# Substitutions in a nanobody against the nitrous oxide reductase accessory protein NosL from Pseudomonadota

Target, NosL: MKRRLFLAGLGAACCSRLLHAQALPKPDRKDLCPVCGMLVAKYPNWLATIVWPDGHAHFFDGAKDMFKFLQDLPKYAPGHRAGEISRILVTDFYNLERIDARQAWYVIGSDVYGPMGHEFVPLASKADAGDFQKEHKGRSVLAFDQISPALVAQVDAGKF

Starting nanobody, the first template: QVQLVESGGGSVQAGGSLRLSCAASGRKRFFFAIAWFRQAPGKERENVAVIDSGEKEKYYAESVKGRFTISRDNAKNTVYLQMNSLKPEDTAVYYCAASPGNPKNWDHELGFHYWGQGTQVTVSS

The two are predicted to dock like this:
Amino acid sequence: MKRRLFLAGLGAACCSRLLHAQALPKPDRKDLCPVCGMLVAKYPNWLATIVWPDGHAHFFDGAKDMFKFLQDLPKYAPGHRAGEISRILVTDFYNLERIDARQAWYVIGSDVYGPMGHEFVPLASKADAGDFQKEHKGRSVLAFDQISPALVAQVDAGKF
Amino acid sequence: QVQLVESGGGSVQAGGSLRLSCAASGRKRFFFAIAWFRQAPGKERENVAVIDSGEKEKYYAESVKGRFTISRDNAKNTVYLQMNSLKPEDTAVYYCAASPGNPKNWDHELGFHYWGQGTQVTVSS
């Protein structure tokens, strides 16, 4: 993986532009999910993102692969530590907005499949997750910190 | 709630054309796939055409290939079915259906979560 370091210009106006330019990163048309190898720009409503302190990002075609990545950094991102991550983003199912993955709620075992099959469907609130669970026959509603590697493997295999 | 509404149905002579529209209203949602199904009198509902979110993956029933075209306008959240060279056997109630996720069985009604009320298409000899 190739890393680019930009040395930005100096001065107050330059610093103000750097702070003002802190938009959410977007995948290019050629960006691949580092877990499954699929083009992530094809499915923008399933987009998940990990942003590192230098501003570079990894993009995923769903929360499931994002969790696989987070749970095995030596495999997918050697030299990176989870404590260094600046932002983690997922896409809210109902409003189609990118939201903080650590504060999202996830529904599994529903009748809504992602691009790679069974998925952790992200919702912006517990109330929305409850609505989604009822509407789409979801089995469980989970917070970010409840999603273990064992659970990710179960969801990946369709074993709820 | 998501509501799908079909329009553009009606009566036409064989060889004619109709354009069906399907609009979504209610809670905003970007559907993974949108499909047209039809049900003729005394027959089971069958898939006619499917379009995915990328607008490049289109699927057609063999009976309509070359005559029907499905298209999508994401800005208007609307899907169209252009039906050319209509035949009496195309007479049916046409339904718009949508899936918020990847439909495993895109050619079967169980793959789709939201349905319109249907619009009648009648093709006379």

All structures and binding outcomes described here are computed by models; none has been measured.

## CDR1 beside Tyr94 and Asp128

The first variant carries R27I, in CDR1. Compared with the template, it is predicted to reduce affinity for the target. In the template, the binder's Arg27 lies against Tyr94 in a target loop and forms a salt bridge with Asp128 on a target helix. With Ile27 the model no longer settles on a reliable placement, so there are no new contacts to read. A likely reason is the loss of positive charge opposite Asp128, since isoleucine is uncharged. The template is unchanged.

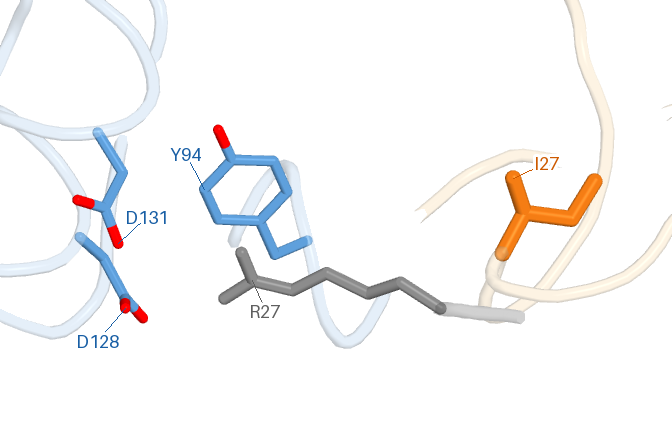
The R27I substitution laid onto the template's pose, with the old side chain in gray, the new one in orange and target residues Tyr94, Asp128 and Asp131 in blue. In every panel, a dashed line is a polar contact in that particular model; the discussion ignores those that don't recur across predictions.

The next variant carries R29F, also in CDR1. Judged against the template, it is predicted to confer diminished binding to the target. Arg29 has no steady contact with the target in the template, and the model gives Phe29 no dependable position. The contacts therefore do not explain the decline. It shows only that a residue without a visible partner can still matter to the prediction. The starting design remains the template.

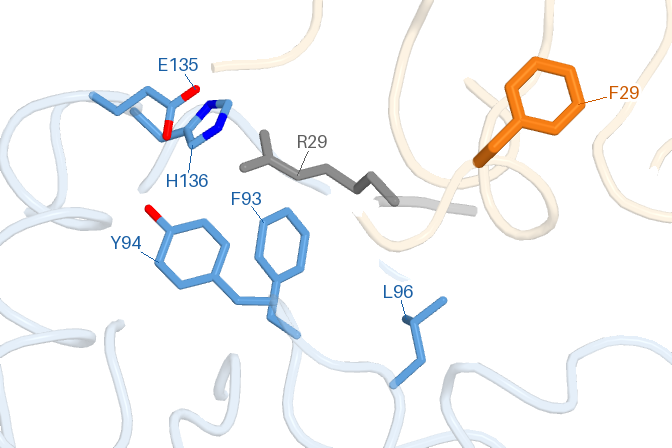
The R29F substitution laid onto the template's pose, near target residues Phe93, Tyr94, Leu96, Glu135 and His136.

A triple variant combines R29L and F30I in CDR1 with N102I in CDR3. Swapping in all three is expected to leave the nanobody a weaker binder of the target. In the template, the backbone of Phe30 hydrogen-bonds to the target's Asn45, and the residue rests on Asn45 and Leu96. Asn102 pairs backbone to backbone with Tyr113 and lies against it, while Arg29 has no steady partner. None of the three new residues is placed with confidence. Isoleucine at 102 gives up a polar side chain beside a target loop, which may contribute, but the three effects cannot be separated. The template stands.

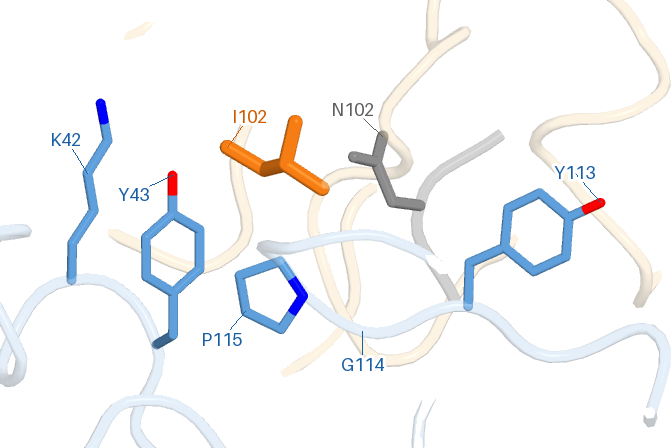
The N102I substitution, with target residues Lys42, Tyr43, Tyr113, Gly114 and Pro115.

Another triple variant joins R27F and F30S in CDR1 to H113Y in CDR3. Its engagement with the target likely fades, according to the prediction. Arg27 supplies the salt bridge to Asp128 and Phe30 the contacts with Asn45 and Leu96. His113 hydrogen-bonds to Asp111 in a target loop and also touches His136 on a helix. The modelled variant offers no trustworthy contacts to replace these. Phe27, like Ile27, lacks the charge to pair with Asp128, a plausible part of the loss, though Ser30 and Tyr113 may share in it. The template is kept.

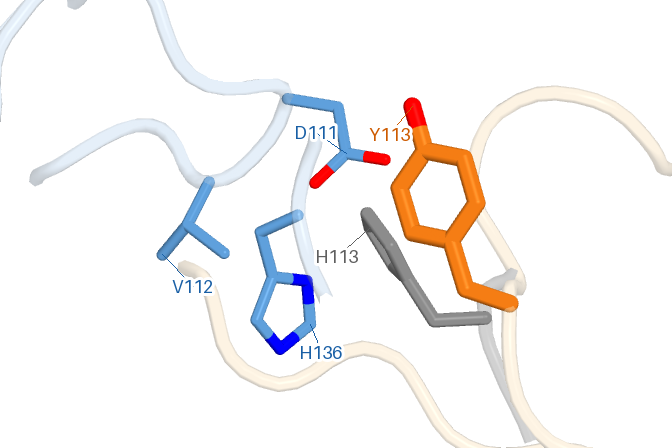
The H113Y substitution laid onto the template's pose, with target residues Asp111, Val112 and His136.

## CDR2 near Lys42 and Tyr43, with its CDR1 and CDR3 neighbors

The following variant combines S53Q in CDR2 with G101D and K104I in CDR3. Compared with the template, it is predicted to reduce affinity for the target. Ser53 only grazes the target's Lys42 and Tyr43, and Gly101 makes similarly light contact with Val112 and Tyr113. Lys104 lies more firmly against Tyr113. The model does not commit to a position for any of the replacements. Gln53 and Asp101 are both bulkier than the residues they replace, so crowding is possible, but no single substitution can be blamed. The template does not change.

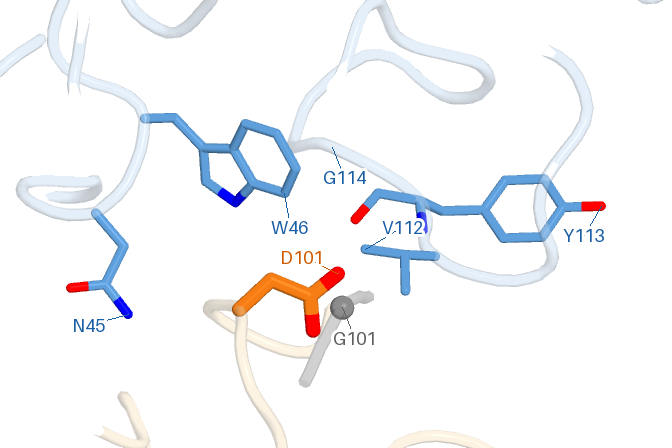
The G101D substitution, with target residues Asn45, Trp46, Val112, Tyr113 and Gly114.

S53N changes the same CDR2 position alone. Judged against the template, it is predicted to confer diminished binding to the target. Ser53 has only a light touch on Lys42, at a helix, and on Tyr43, in the adjoining loop. Asn53 is also polar but larger, and its contacts cannot be read with confidence. One inference is that this spot has little room beyond a serine; the loss of such slight contacts would not by itself explain the result. The template carries on with Ser53.

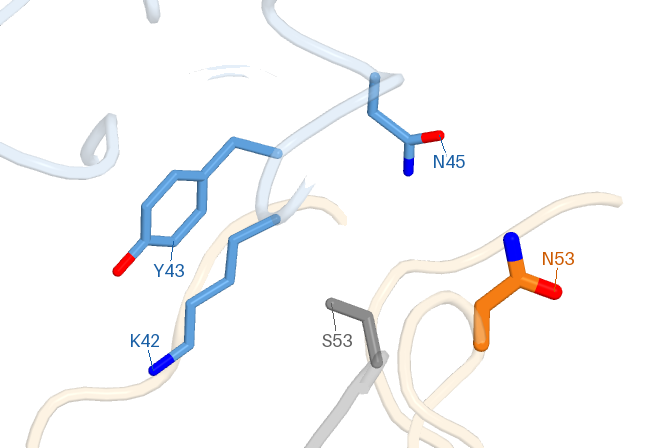
The S53N substitution, with target residues Lys42, Tyr43 and Asn45.

A further variant groups R27K and F32L in CDR1 with S53L in CDR2. Swapping in these three is expected to leave the nanobody a weaker binder of the target. Arg27 faces Tyr94 and Asp128, Phe32 lies against Tyr43 and Pro115, and Ser53 skims Lys42 and Tyr43. The new residues have no well-defined placement. Lys27 keeps the positive charge, so simple charge loss is not the answer here. Leu32 gives up an aromatic ring beside Tyr43, and Leu53 is larger than serine; either could contribute. The template is retained.

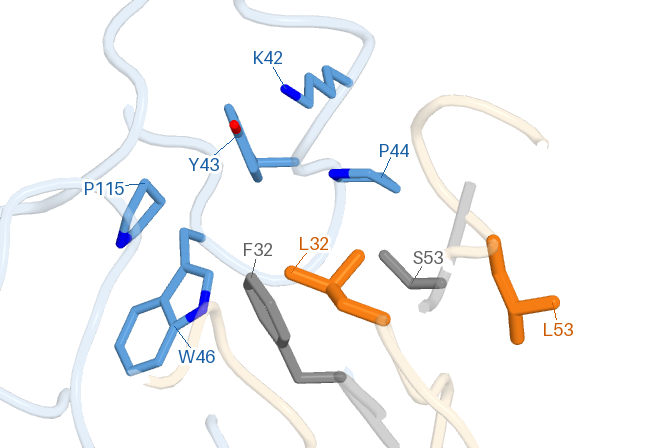
The F32L and S53L substitutions, with target residues Lys42, Tyr43, Pro44, Trp46 and Pro115.

R29L tests the CDR1 change from the earlier triple variant alone. The variant's engagement with the target likely fades, by the model's estimate. Arg29 again has no steady target contact to lose, and Leu29 is not placed reliably. The contacts leave the effect unexplained. The result does show that R29L alone is predicted to be harmful, so it may account for some of the triple variant's decline without clearing the other two substitutions. The template keeps Arg29.

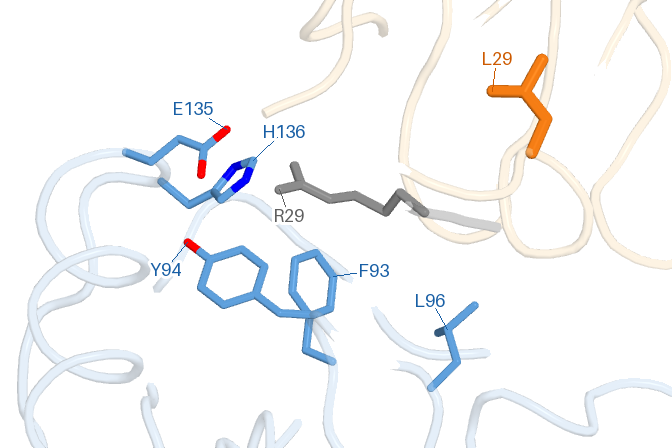
The R29L substitution laid onto the template's pose, near target residues Phe93, Tyr94, Leu96, Glu135 and His136.

## CDR3 at Glu135 and His136, and CDR1 across from it

Y114W is a single change in CDR3. Compared with the template, it is predicted to reduce affinity for the target. Tyr114 hydrogen-bonds to Glu135 and His136, both on a target helix. Trp114 keeps an aromatic side chain but is larger and has no hydroxyl group, and the model cannot fix its position. Losing the tyrosine's polar group beside two polar residues is a reasonable explanation. The template holds.

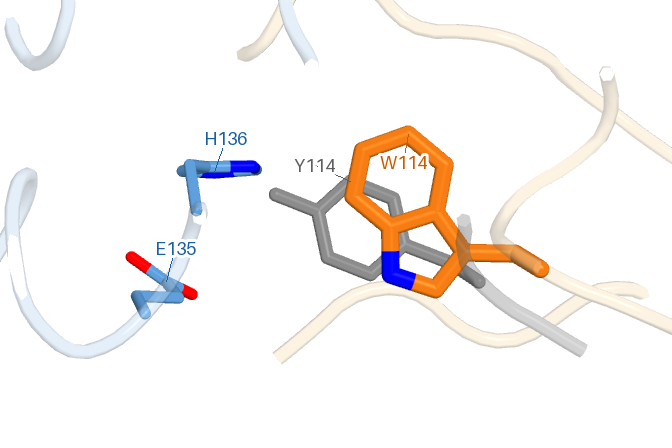
The Y114W substitution, with target residues Glu135 and His136.

Three asparagines enter together as F30N and F32N in CDR1 and Y114N in CDR3. Judged against the template, this variant is predicted to confer diminished binding to the target. The residues replaced are Phe30, at Asn45 and Leu96; Phe32, at Tyr43 and Pro115; and Tyr114, bonded to Glu135 and His136. No firm contacts emerge for the asparagines. The variant removes three aromatic rings at once, which may cost it much of its contact surface, but it does not show which position matters most. The template is unaltered.

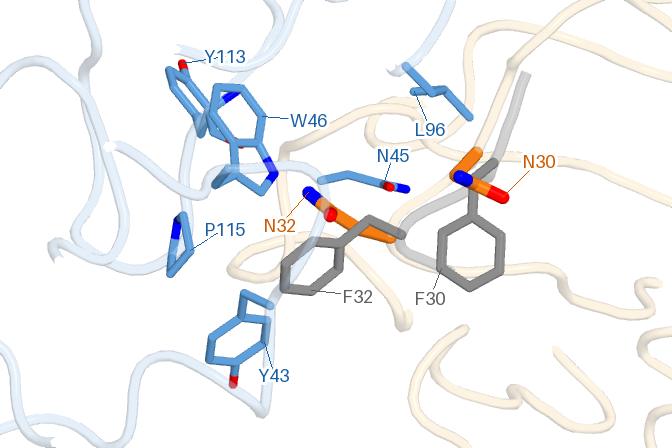
The F30N and F32N substitutions laid onto the template's pose, with target residues Tyr43, Asn45, Trp46, Leu96, Tyr113 and Pro115.

R27K in CDR1 is next combined with N102L and Y114R in CDR3. Swapping in this set is expected to leave the nanobody a weaker binder of the target. The template's Arg27 bridges to Asp128, Asn102 pairs with Tyr113 through their backbones, and Tyr114 bonds to Glu135 and His136. All three replacements lack a reliable pose. Lys27 retains the charge and Arg114 could in principle suit Glu135, so charge alone does not explain the outcome. Leu102 is the only change from polar to greasy, but its share is unknown. The template persists.

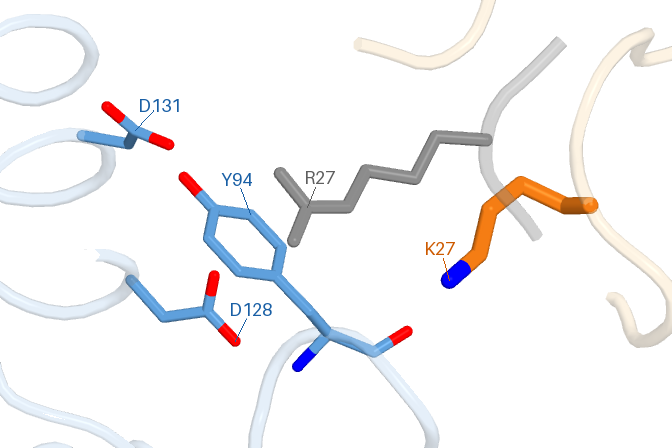
The R27K substitution laid onto the template's pose, with target residues Tyr94, Asp128 and Asp131.

## CDR1 along Asn45, Phe93 and Leu96

F30N now stands alone in CDR1. The variant's engagement with the target likely intensifies, in the model's ranking. Phe30 rests on Asn45 and Leu96, with a hydrogen bond from its backbone to Asn45. Asn30 still lies against both residues and adds Phe93; it hydrogen-bonds to Asn45, and its side chain also bonds to the backbone of Phe93. A polar side chain probably suits this partly polar spot better than a phenyl ring. The earlier decline with three asparagines therefore points toward F32N, Y114N or their combination. This variant becomes the template.

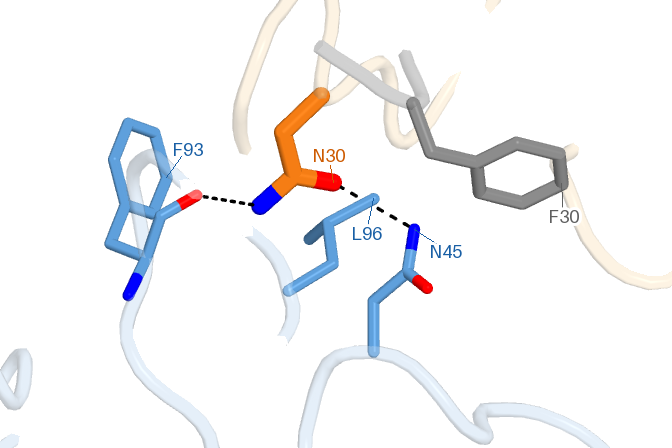
The F30N substitution, with target residues Asn45, Phe93 and Leu96.

K28T alters the CDR1 residue next to Arg27. Compared with the new template, it is predicted to enhance affinity for the target by a large margin. Lys28 makes only a glancing contact with Tyr94, whereas Thr28 lies against Phe93. Nearby, Arg27 now also rests against Asp131, on the same helix as Asp128. A short, uncharged side chain may fit better beside the aromatic Phe93 than a long, charged one. The variant is carried forward as the template.

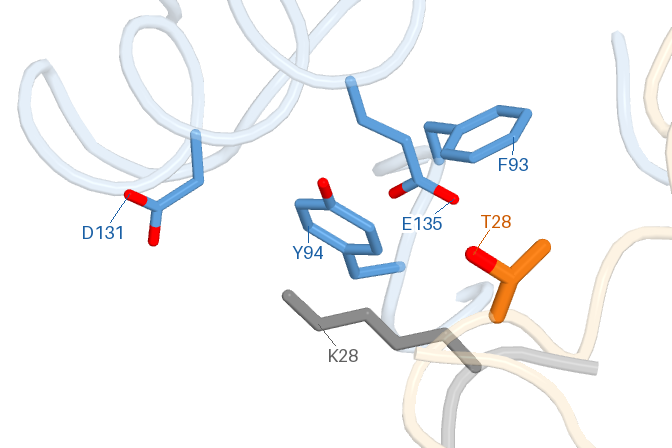
The K28T substitution, with target residues Phe93, Tyr94, Asp131 and Glu135.

R29G returns to the middle of CDR1. Judged against the template, it is predicted to confer diminished binding to the target. Arg29 now lightly touches Tyr94, Asn95 and Leu96, and Gly29 keeps only the touches on Tyr94 and Leu96. The neighbors change too: Arg27 loses its contact with Asp131, and Thr28 its contact with Phe93. Glycine has no side chain and is flexible, so it may hold this stretch of the loop less well. The template retains Arg29.

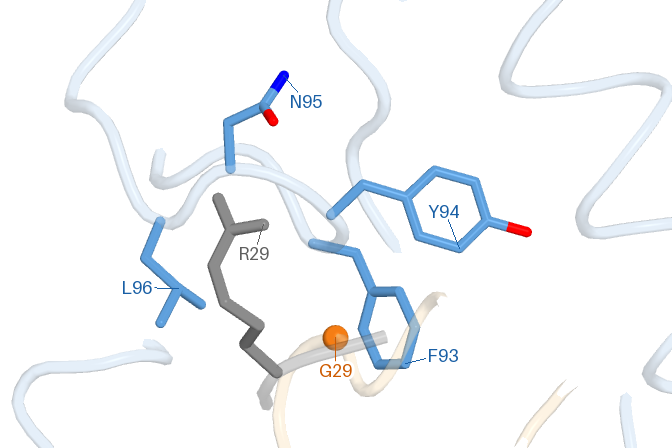
The R29G substitution, with target residues Phe93, Tyr94, Asn95 and Leu96.

F32P is another single change in CDR1. Swapping it in is expected to leave the nanobody a far weaker binder of the target. Phe32 lies against Tyr43, Trp46 and Pro115, all in target loops. Pro32 has no confidently modelled contacts. It lacks the aromatic ring that sits among these residues, which probably accounts for much of the loss. The template is not replaced.

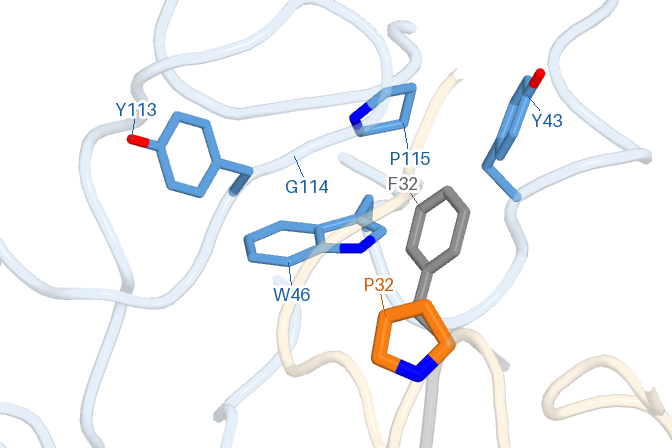
The F32P substitution, with target residues Tyr43, Trp46, Tyr113, Gly114 and Pro115.

## CDR2 and CDR3 around Phe93, Val112 and His136

The last variant combines K56G in CDR2 with P100V and H108D in CDR3. Its engagement with the target likely intensifies, again as a prediction. Pro100 touches Phe93, Val112 and His136, while Val100 keeps only Phe93. Positions 56 and 108 have no steady target contact before or after. Elsewhere, His113 gains a side-chain hydrogen bond to the backbone of Asp111, and Tyr114 now lies against His136. Against that, Glu57 no longer rests on Lys42, and Asn102 loses a side-chain bond to the backbone of Gly114. This mixed picture does not explain the gain, and no one substitution can be credited. The variant becomes the template.

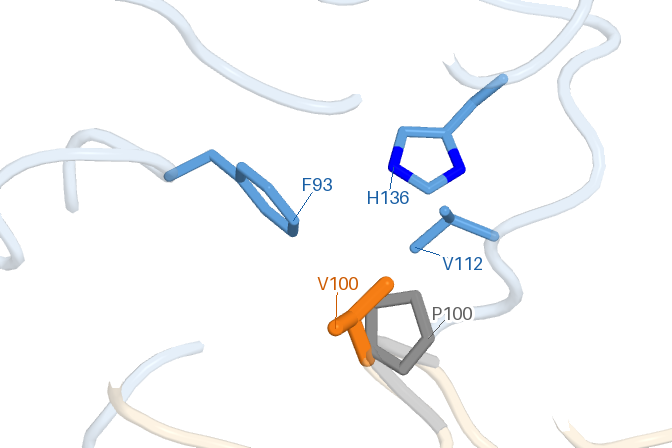
The P100V substitution, with target residues Phe93, Val112 and His136.

With no further variants to compare, this template is the overall best. It combines F30N, K28T, K56G, P100V and H108D, and is predicted to bind far better than the starting nanobody.

Final nanobody: QVQLVESGGGSVQAGGSLRLSCAASGRTRNFFAIAWFRQAPGKERENVAVIDSGEGEKYYAESVKGRFTISRDNAKNTVYLQMNSLKPEDTAVYYCAASVGNPKNWDDELGFHYWGQGTQVTVSS

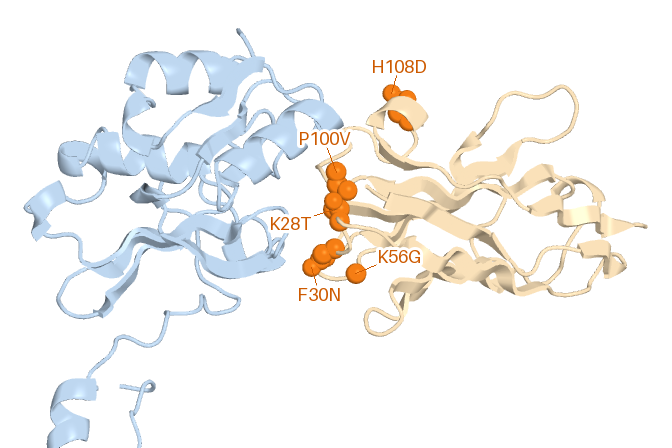
The whole final complex, with the target in pale blue, the nanobody in pale orange and the side chains that differ from the start as orange spheres.

## What this target wants from a binder

The predictions favor a positively charged CDR1 residue facing Asp128 and Asp131. Arg27 fills that role in the final model; isoleucine alone is predicted to weaken binding, while lysine appears only in combinations that decline. Next to it, a small, uncharged residue such as Thr28 suits Phe93. Arg29 is best kept, since phenylalanine, leucine and glycine each lower the prediction, for reasons the contacts do not fully show.

At position 30, a polar side chain that can hydrogen-bond to Asn45 is favored, and asparagine does this well. Position 32 calls for an aromatic ring among Tyr43, Trp46 and Pro115. Proline there is strongly disfavored, and leucine and asparagine occur only in declining combinations.

In CDR3, Tyr114 appears to serve best by combining a ring with a hydroxyl group near Glu135 and His136; tryptophan alone is predicted to be worse. Asn102 at Tyr113, Lys104 against the same residue and His113 at Asp111 and His136 are sensible to keep, although their replacements were never tested alone. In CDR2, a small Ser53 is preferred, while Glu55 and Glu57 place negative charge near Lys42. Valine at 100, glycine at 56 and aspartate at 108 are favored only as a set.